# Side-chain swaps in a nanobody against a Sphingomonas protein

The target is a short chain dehydrogenase-like proteobacteria domain-containing protein from Sphingomonas.

Target sequence: MVRLTLESDGDIVSLIRRAEAESIVVVVQASANALWTALARAAIPPLAIERAPDCRVNAVFAEEGAREDDVDAAAVFLDHARSTTGQIIDVRPPGLG

Starting nanobody, numbered sequentially along the chain: QVQLVESGGGLVQSGDSLRLSCTASGRTSSLLSMGWYRQAPGKRRELVADIFSSGSLVYADSVKGRFTISRDNTKDTVYLQMNSLKPEDTAVYYCNALSGSDKQVYWGKGTQVTVSS

All structures here are computed, so every effect on binding is a prediction rather than a measurement.

## F52H

What happens when the binder's F52, in CDR2, becomes histidine? F52H is expected to enhance affinity greatly, and this candidate becomes the incumbent.

Like phenylalanine, histidine lies against the target's F77, H80 and A81, where a helix gives way to a loop. The gains appear nearby: the binder's L47 now meets the target's V76, and the binder's D50 forms a hydrogen bond with the target's H80. A somewhat smaller side chain may let this face of the nanobody settle more closely against the helix.

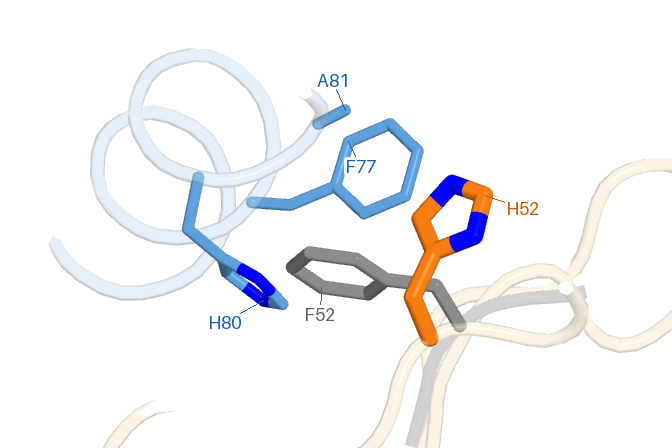
The F52H swap, with the old side chain in gray, the new one in orange and the target's F77, H80 and A81 in blue. Here and below, any dashes link polar atoms that lie close in one sampled model; only those that persist from model to model count as bonds in the text.

## S33L

How does leucine fare in place of the binder's S33, in CDR1? S33L ranks far worse than the incumbent.

Serine only grazes the target's F77, and with leucine the complex cannot be modeled reliably. A hydrophobic group beside an aromatic ring is often attractive, but it needs room. Crowding is a plausible explanation, though there is no dependable structure to confirm it.

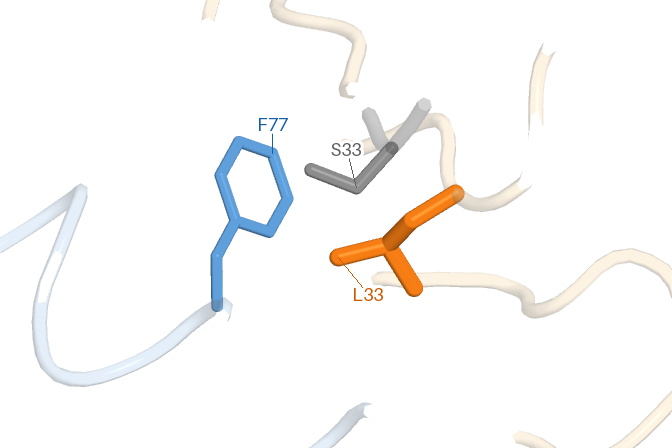
The binder's S33L swap beside the target's F77.

## D50N + N96R

What follows from pairing D50N in the binder's CDR2 with N96R in its CDR3? The pair is predicted to impair binding severely.

In the incumbent, D50 hydrogen-bonds to the target's H80, and N96 brushes the target's A73. The candidate has no trustworthy binding arrangement. Losing the negative charge could weaken the bond to histidine, and a long, charged arginine could fit badly beside a small nonpolar residue. Neither swap is tested alone, so the blame cannot be divided.

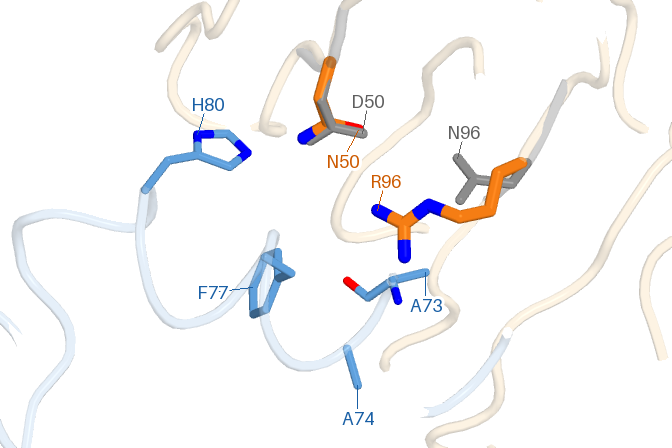
D50N + N96R laid onto the earlier design's pose, with the target's A73, A74, F77 and H80.

## L98I

Does it matter whether the binder's position 98, in CDR3, holds leucine or its isomer? L98I ranks worse, so the incumbent stays.

Both side chains rest against the target's F77. Elsewhere, the binder's D50 loses its hydrogen bond to the target's H80, and the binder's V105 loses contact with the target's A73. Isoleucine branches closer to the backbone, which may shift how the nanobody sits with this particular set of neighbors.

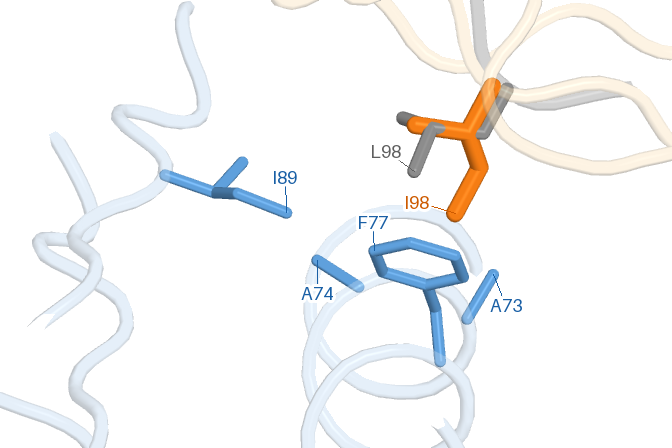
The L98I swap among the target's A73, A74, F77 and I89.

## V105F

What does an aromatic ring do at the binder's V105, in CDR3? V105F leaves predicted affinity about the same, and valine is retained.

Valine sits against D70 and A73 on the target's helix, while phenylalanine covers A73 and A74. The ring trades one neighbor for another and still presents a nonpolar surface to the alanines. There appears to be room for extra bulk here, with no clear reward for it.

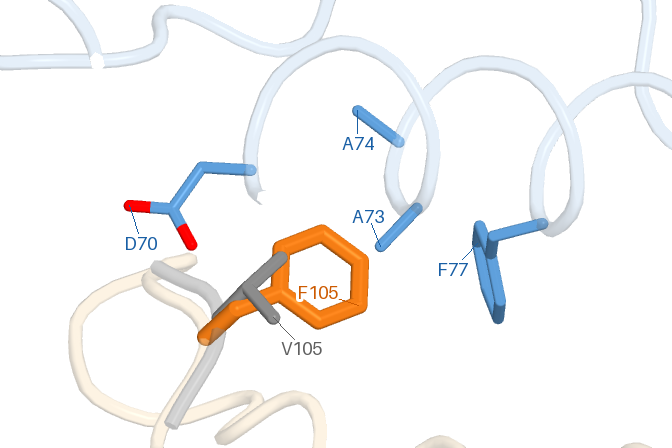
The V105F swap with the target's D70, A73, A74 and F77.

## Q104E

How does the design respond when the binder's Q104, in CDR3, becomes glutamate? Q104E is expected to reduce affinity sharply.

Glutamine hydrogen-bonds to the target's backbone at D90 and R92 and also leans on R92. Glutamate replaces all this with a salt bridge to that arginine. The two side chains are similar in shape, but glutamine's amide can both donate and accept hydrogen bonds, whereas a charged carboxylate only accepts. The salt bridge seems a poor exchange for the hold on the backbone.

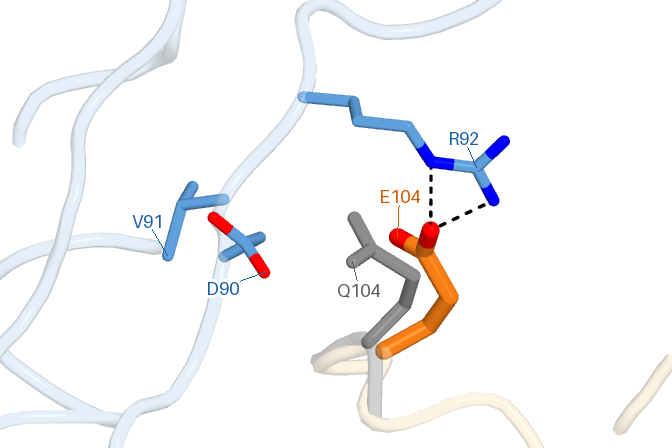
The Q104E swap beside the target's D90, V91 and R92.

## L32E

What is the effect of glutamate at the binder's L32, in CDR1? With L32E, the candidate ranks far worse.

Glutamate still reaches the target's F77, as leucine does, while the binder's V105 loses contact with the target's D70. The likely problem is chemical: a carboxylate beside a nonpolar ring gives up some surrounding water and gains no charged partner. A contact can persist while becoming much less favorable.

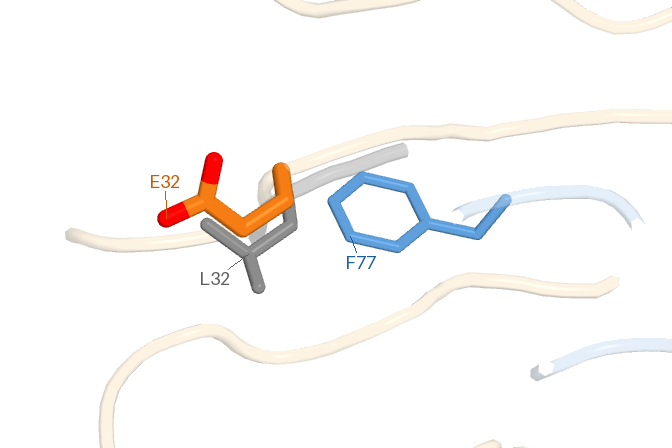
The L32E swap next to the target's F77.

## V105T

What if the binder's V105 keeps its shape but gains a hydroxyl? V105T is predicted to impair binding substantially.

Threonine remains against the target's A73 and turns valine's contact with the target's D70 into a hydrogen bond. That bond must compete with water, and it comes at the price of a methyl group. Since phenylalanine is tolerated here, nonpolar character probably matters more than exact shape.

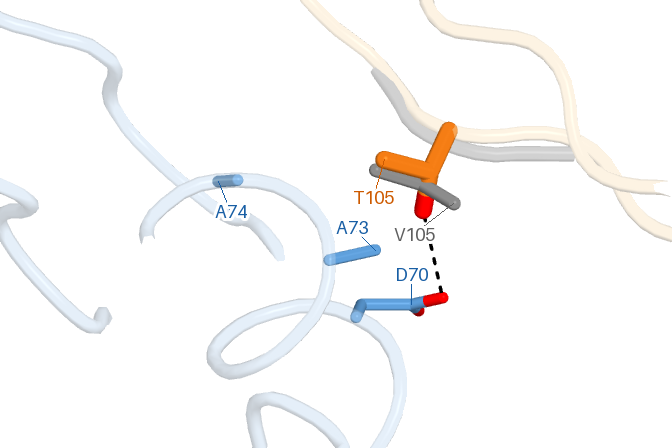
The V105T swap with the target's D70, A73 and A74.

## V105K

How does a positive charge fare at the same binder position? V105K ranks far below the incumbent.

Valine's contacts with the target's D70 and A73 give way to a complex too uncertain to interpret. The nearby aspartate might seem a natural partner for lysine, but opposite charges help only when the geometry suits them. The result is consistent with a preference for a nonpolar side chain over the alanine.

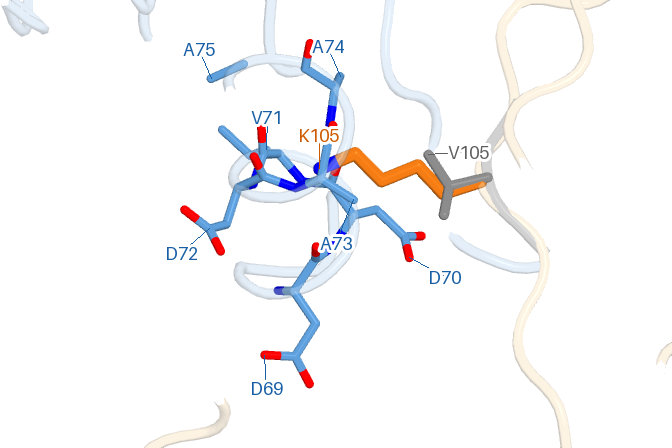
V105K laid onto the earlier design's pose, with the target's residues D69 through A75.

## L31F + Q104R

What comes of combining L31F in the binder's CDR1 with Q104R in its CDR3? A large reduction in affinity is expected.

Position 31 has no consistent contact with the target as either leucine or phenylalanine. At 104, arginine gives up glutamine's hydrogen bonds to the backbone of the target's D90 and R92, and only skims the target's P94 and G95. That loss makes Q104R the likelier cause, although this candidate cannot separate the swaps.

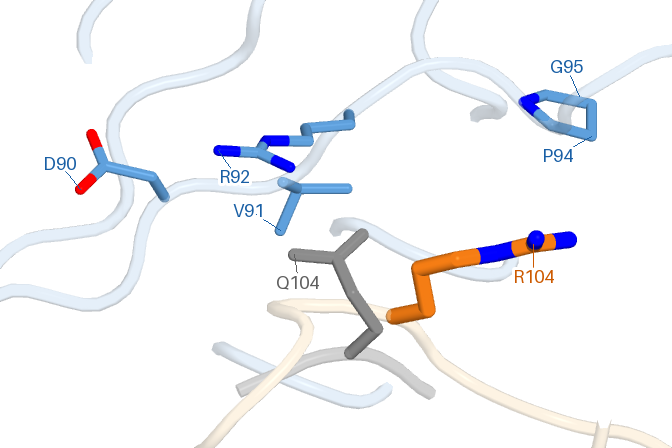
The Q104R swap with the target's D90, V91, R92, P94 and G95.

## V58T

What does threonine do in place of the binder's V58, in CDR2? The V58T candidate ranks far worse.

Threonine keeps valine's contact with the target's H80 and adds a hydrogen bond to it. However, the binder's D50 loses its own bond to that histidine, and the binder's L47 parts from the target's V76. The hydroxyl may compete with D50 or pull the surfaces out of alignment. A new hydrogen bond has to be weighed against whatever it displaces.

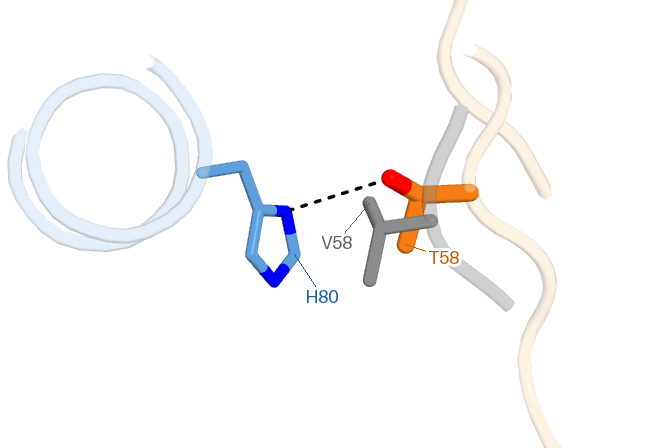
The V58T swap beside the target's H80.

## S33G

What happens if the binder's S33 loses its side chain altogether? S33G is predicted to impair binding severely.

Glycine, like serine, makes only faint contact with the target's F77, but the surroundings rearrange. The binder's L32 and H52 leave F77, and its L47 leaves the target's V76. In exchange, the binder's N96, L98 and Q104 gain interactions with the target's F77, I89 and R92, respectively. Glycine's flexibility may unsettle CDR1. Taken with the leucine result, this suggests that serine is small enough to fit yet still helps hold the local shape.

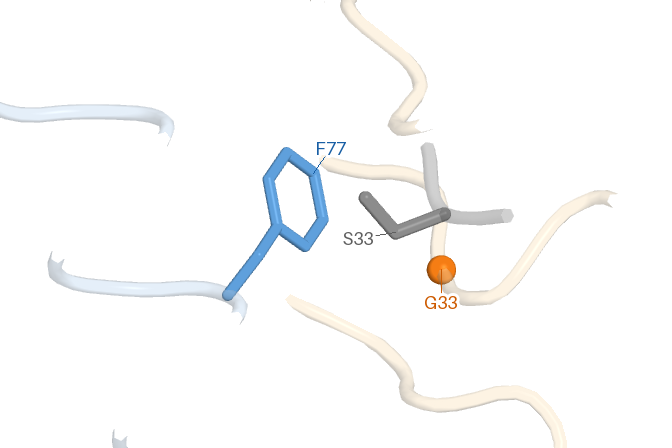
The S33G swap near the target's F77.

## Q104R

How does Q104R behave as the only swap in the binder? It again ranks far worse than the incumbent.

Glutamine's hydrogen bonds to the backbone of the target's D90 and R92 disappear, and the new arginine lies near the like charge of R92. This swap alone is therefore enough for a large predicted loss. Because glutamate also fares badly, repulsion is unlikely to be the whole explanation: both replacements give up the backbone bonds.

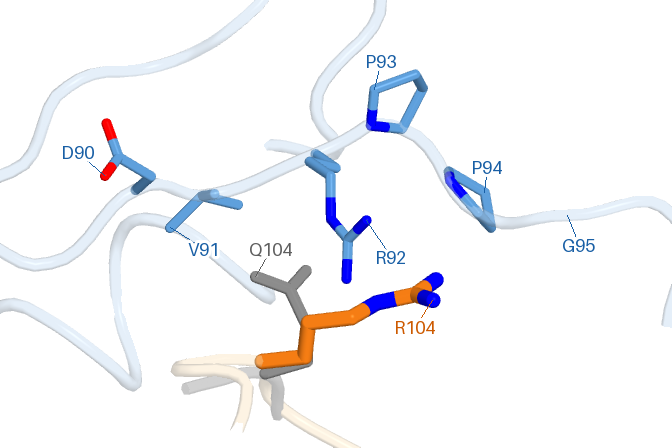
The Q104R swap with the target's residues D90 through G95.

## T28I + Q104R

What changes when T28I, in the binder's CDR1, accompanies Q104R? This pair is also expected to reduce affinity greatly.

Neither threonine nor isoleucine at 28 engages the target consistently. Arginine at 104 once more exchanges the backbone hydrogen bonds for a place near the positive charge of the target's R92. The outcome resembles that of Q104R alone, with no sign that T28I compensates.

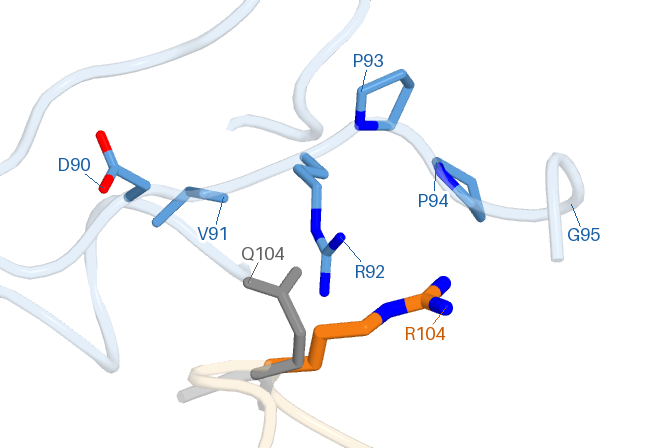
Q104R from the T28I + Q104R candidate, with the target's D90 through G95.

## V58N + L98I

How do V58N in the binder's CDR2 and L98I in its CDR3 work together? The pair is predicted to improve binding, and both swaps join H52 in the new incumbent.

Asparagine preserves the contact with the target's H80 and adds a hydrogen bond to the target's R82. Isoleucine, like leucine, stays against the target's F77. Unlike threonine at 58, the longer amide finds a partner without costing the neighboring contacts. L98I alone ranks worse on the same background, which points toward V58N as the helpful change. Still, V58N is never tested alone, and the swaps may depend on each other.

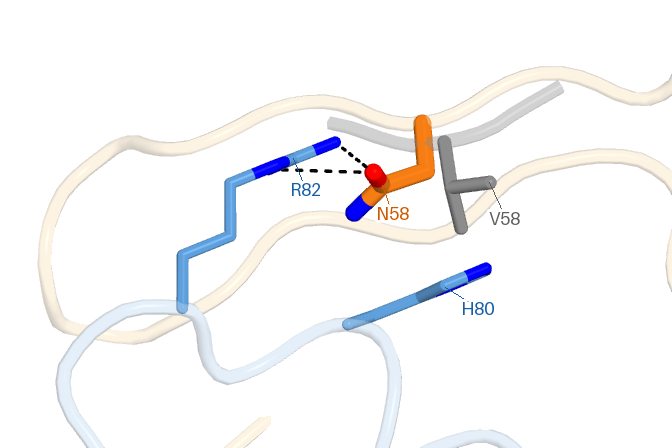
The V58N swap with the target's H80 and R82.

## H52L

What does a nonaromatic side chain do at the binder's position 52? H52L is expected to enhance affinity, and this candidate takes over as the incumbent, keeping N58 and I98.

Leucine meets the same target residues as histidine: F77, H80 and A81. Nearby, the binder's N58 gains a hydrogen bond to the target's H80. Histidine's polarity is evidently unnecessary. Its earlier advantage over phenylalanine may reflect size, and leucine offers a similarly compact shape with a more hydrophobic surface.

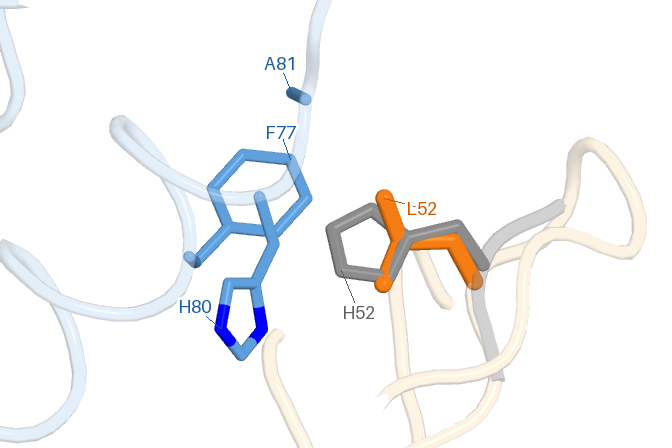
The H52L swap against the target's F77, H80 and A81.

## L52I

Does the branching of the binder's residue 52 matter? L52I ranks about the same, so leucine stays.

Isoleucine retains the contacts with the target's F77, H80 and A81. The binder's D50 fits more closely against H80, while the binder's N58 loses its hydrogen bond to that residue. These changes may roughly cancel, and the site appears to accept either medium-sized aliphatic side chain.

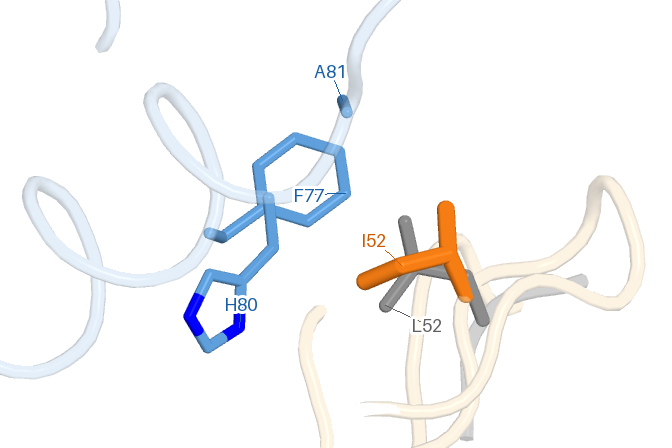
The L52I swap against the target's F77, H80 and A81.

## I98N

How does a polar amide fare at the binder's position 98? I98N is predicted to impair binding, and the incumbent stands.

Isoleucine rests firmly on the target's F77, whereas asparagine only brushes A73, A74 and F77. The binder's Q104 loses its bond to the backbone of the target's D90, and the binder's V105 leaves the target's A73. The binder's K103 gains a salt bridge with the target's E63 and contacts with D90 and R92, but these apparently cannot make up for the losses. This nonpolar patch seems to need a hydrophobic partner.

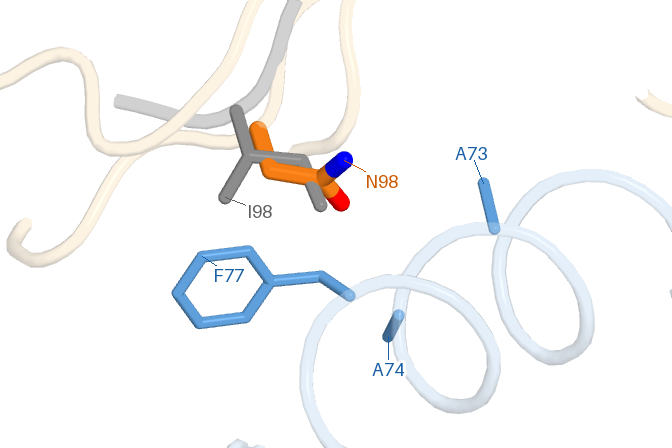
The I98N swap with the target's A73, A74 and F77.

## S56D

What does a negative charge do at the binder's S56, in CDR2? S56D leaves expected affinity essentially unchanged and is not carried forward.

Serine has no regular contact with the target, and aspartate just reaches the target's R82 without forming a salt bridge. So peripheral a charge probably stays surrounded by water and contributes little.

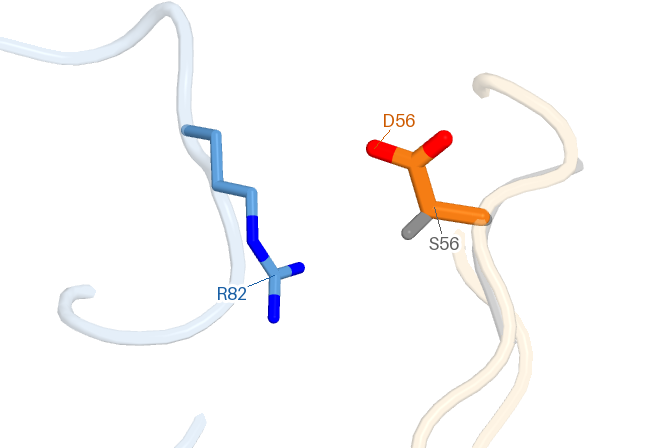
The S56D swap near the target's R82.

## The resulting design

The best design overall carries F52L + V58N + L98I. It ranks far better than the starting nanobody, and its interface is modeled with confidence.

Final sequence: QVQLVESGGGLVQSGDSLRLSCTASGRTSSLLSMGWYRQAPGKRRELVADILSSGSLNYADSVKGRFTISRDNTKDTVYLQMNSLKPEDTAVYYCNAISGSDKQVYWGKGTQVTVSS

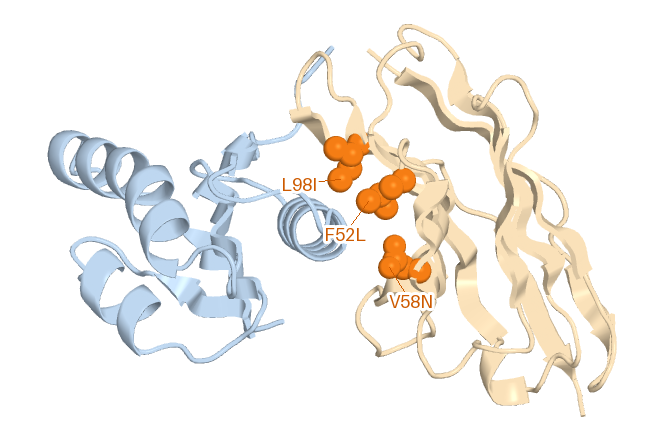
The whole final complex, with the target in pale blue, the binder in pale orange and side chains that differ from the start as orange spheres.

## What this target wants from a binder

The predictions favor hydrophobic cover around the target's F77, supplied by the binder's L32, L52 and I98, with a small serine at 33. Leucine and isoleucine serve about equally at 52. At 98, isoleucine is favored only in combination with N58.

At the target's H80, they favor polar partners that can coexist: the binder's D50 and N58 both hydrogen-bond to it in the final model. Farther along the helix, the binder's position 105 should stay nonpolar over the target's A73. Beside the target's strand, the binder's Q104 is best kept as a neutral amide, bonding to the backbone of D90 and resting against R92.

The binder's framework also contributes, though these residues are never varied. Its Y37 meets the target's A73, its L47 meets V76, its R45 forms a salt bridge with D69, and its W107 hydrogen-bonds to D70.

The predictions argue against these binder changes: glutamate at 32, leucine or glycine at 33, threonine at 58, asparagine at 98, either charge at 104, threonine or lysine at 105, and the D50N + N96R pair. On this surface, they favor a new hydrogen bond or salt bridge only where the surrounding contacts survive.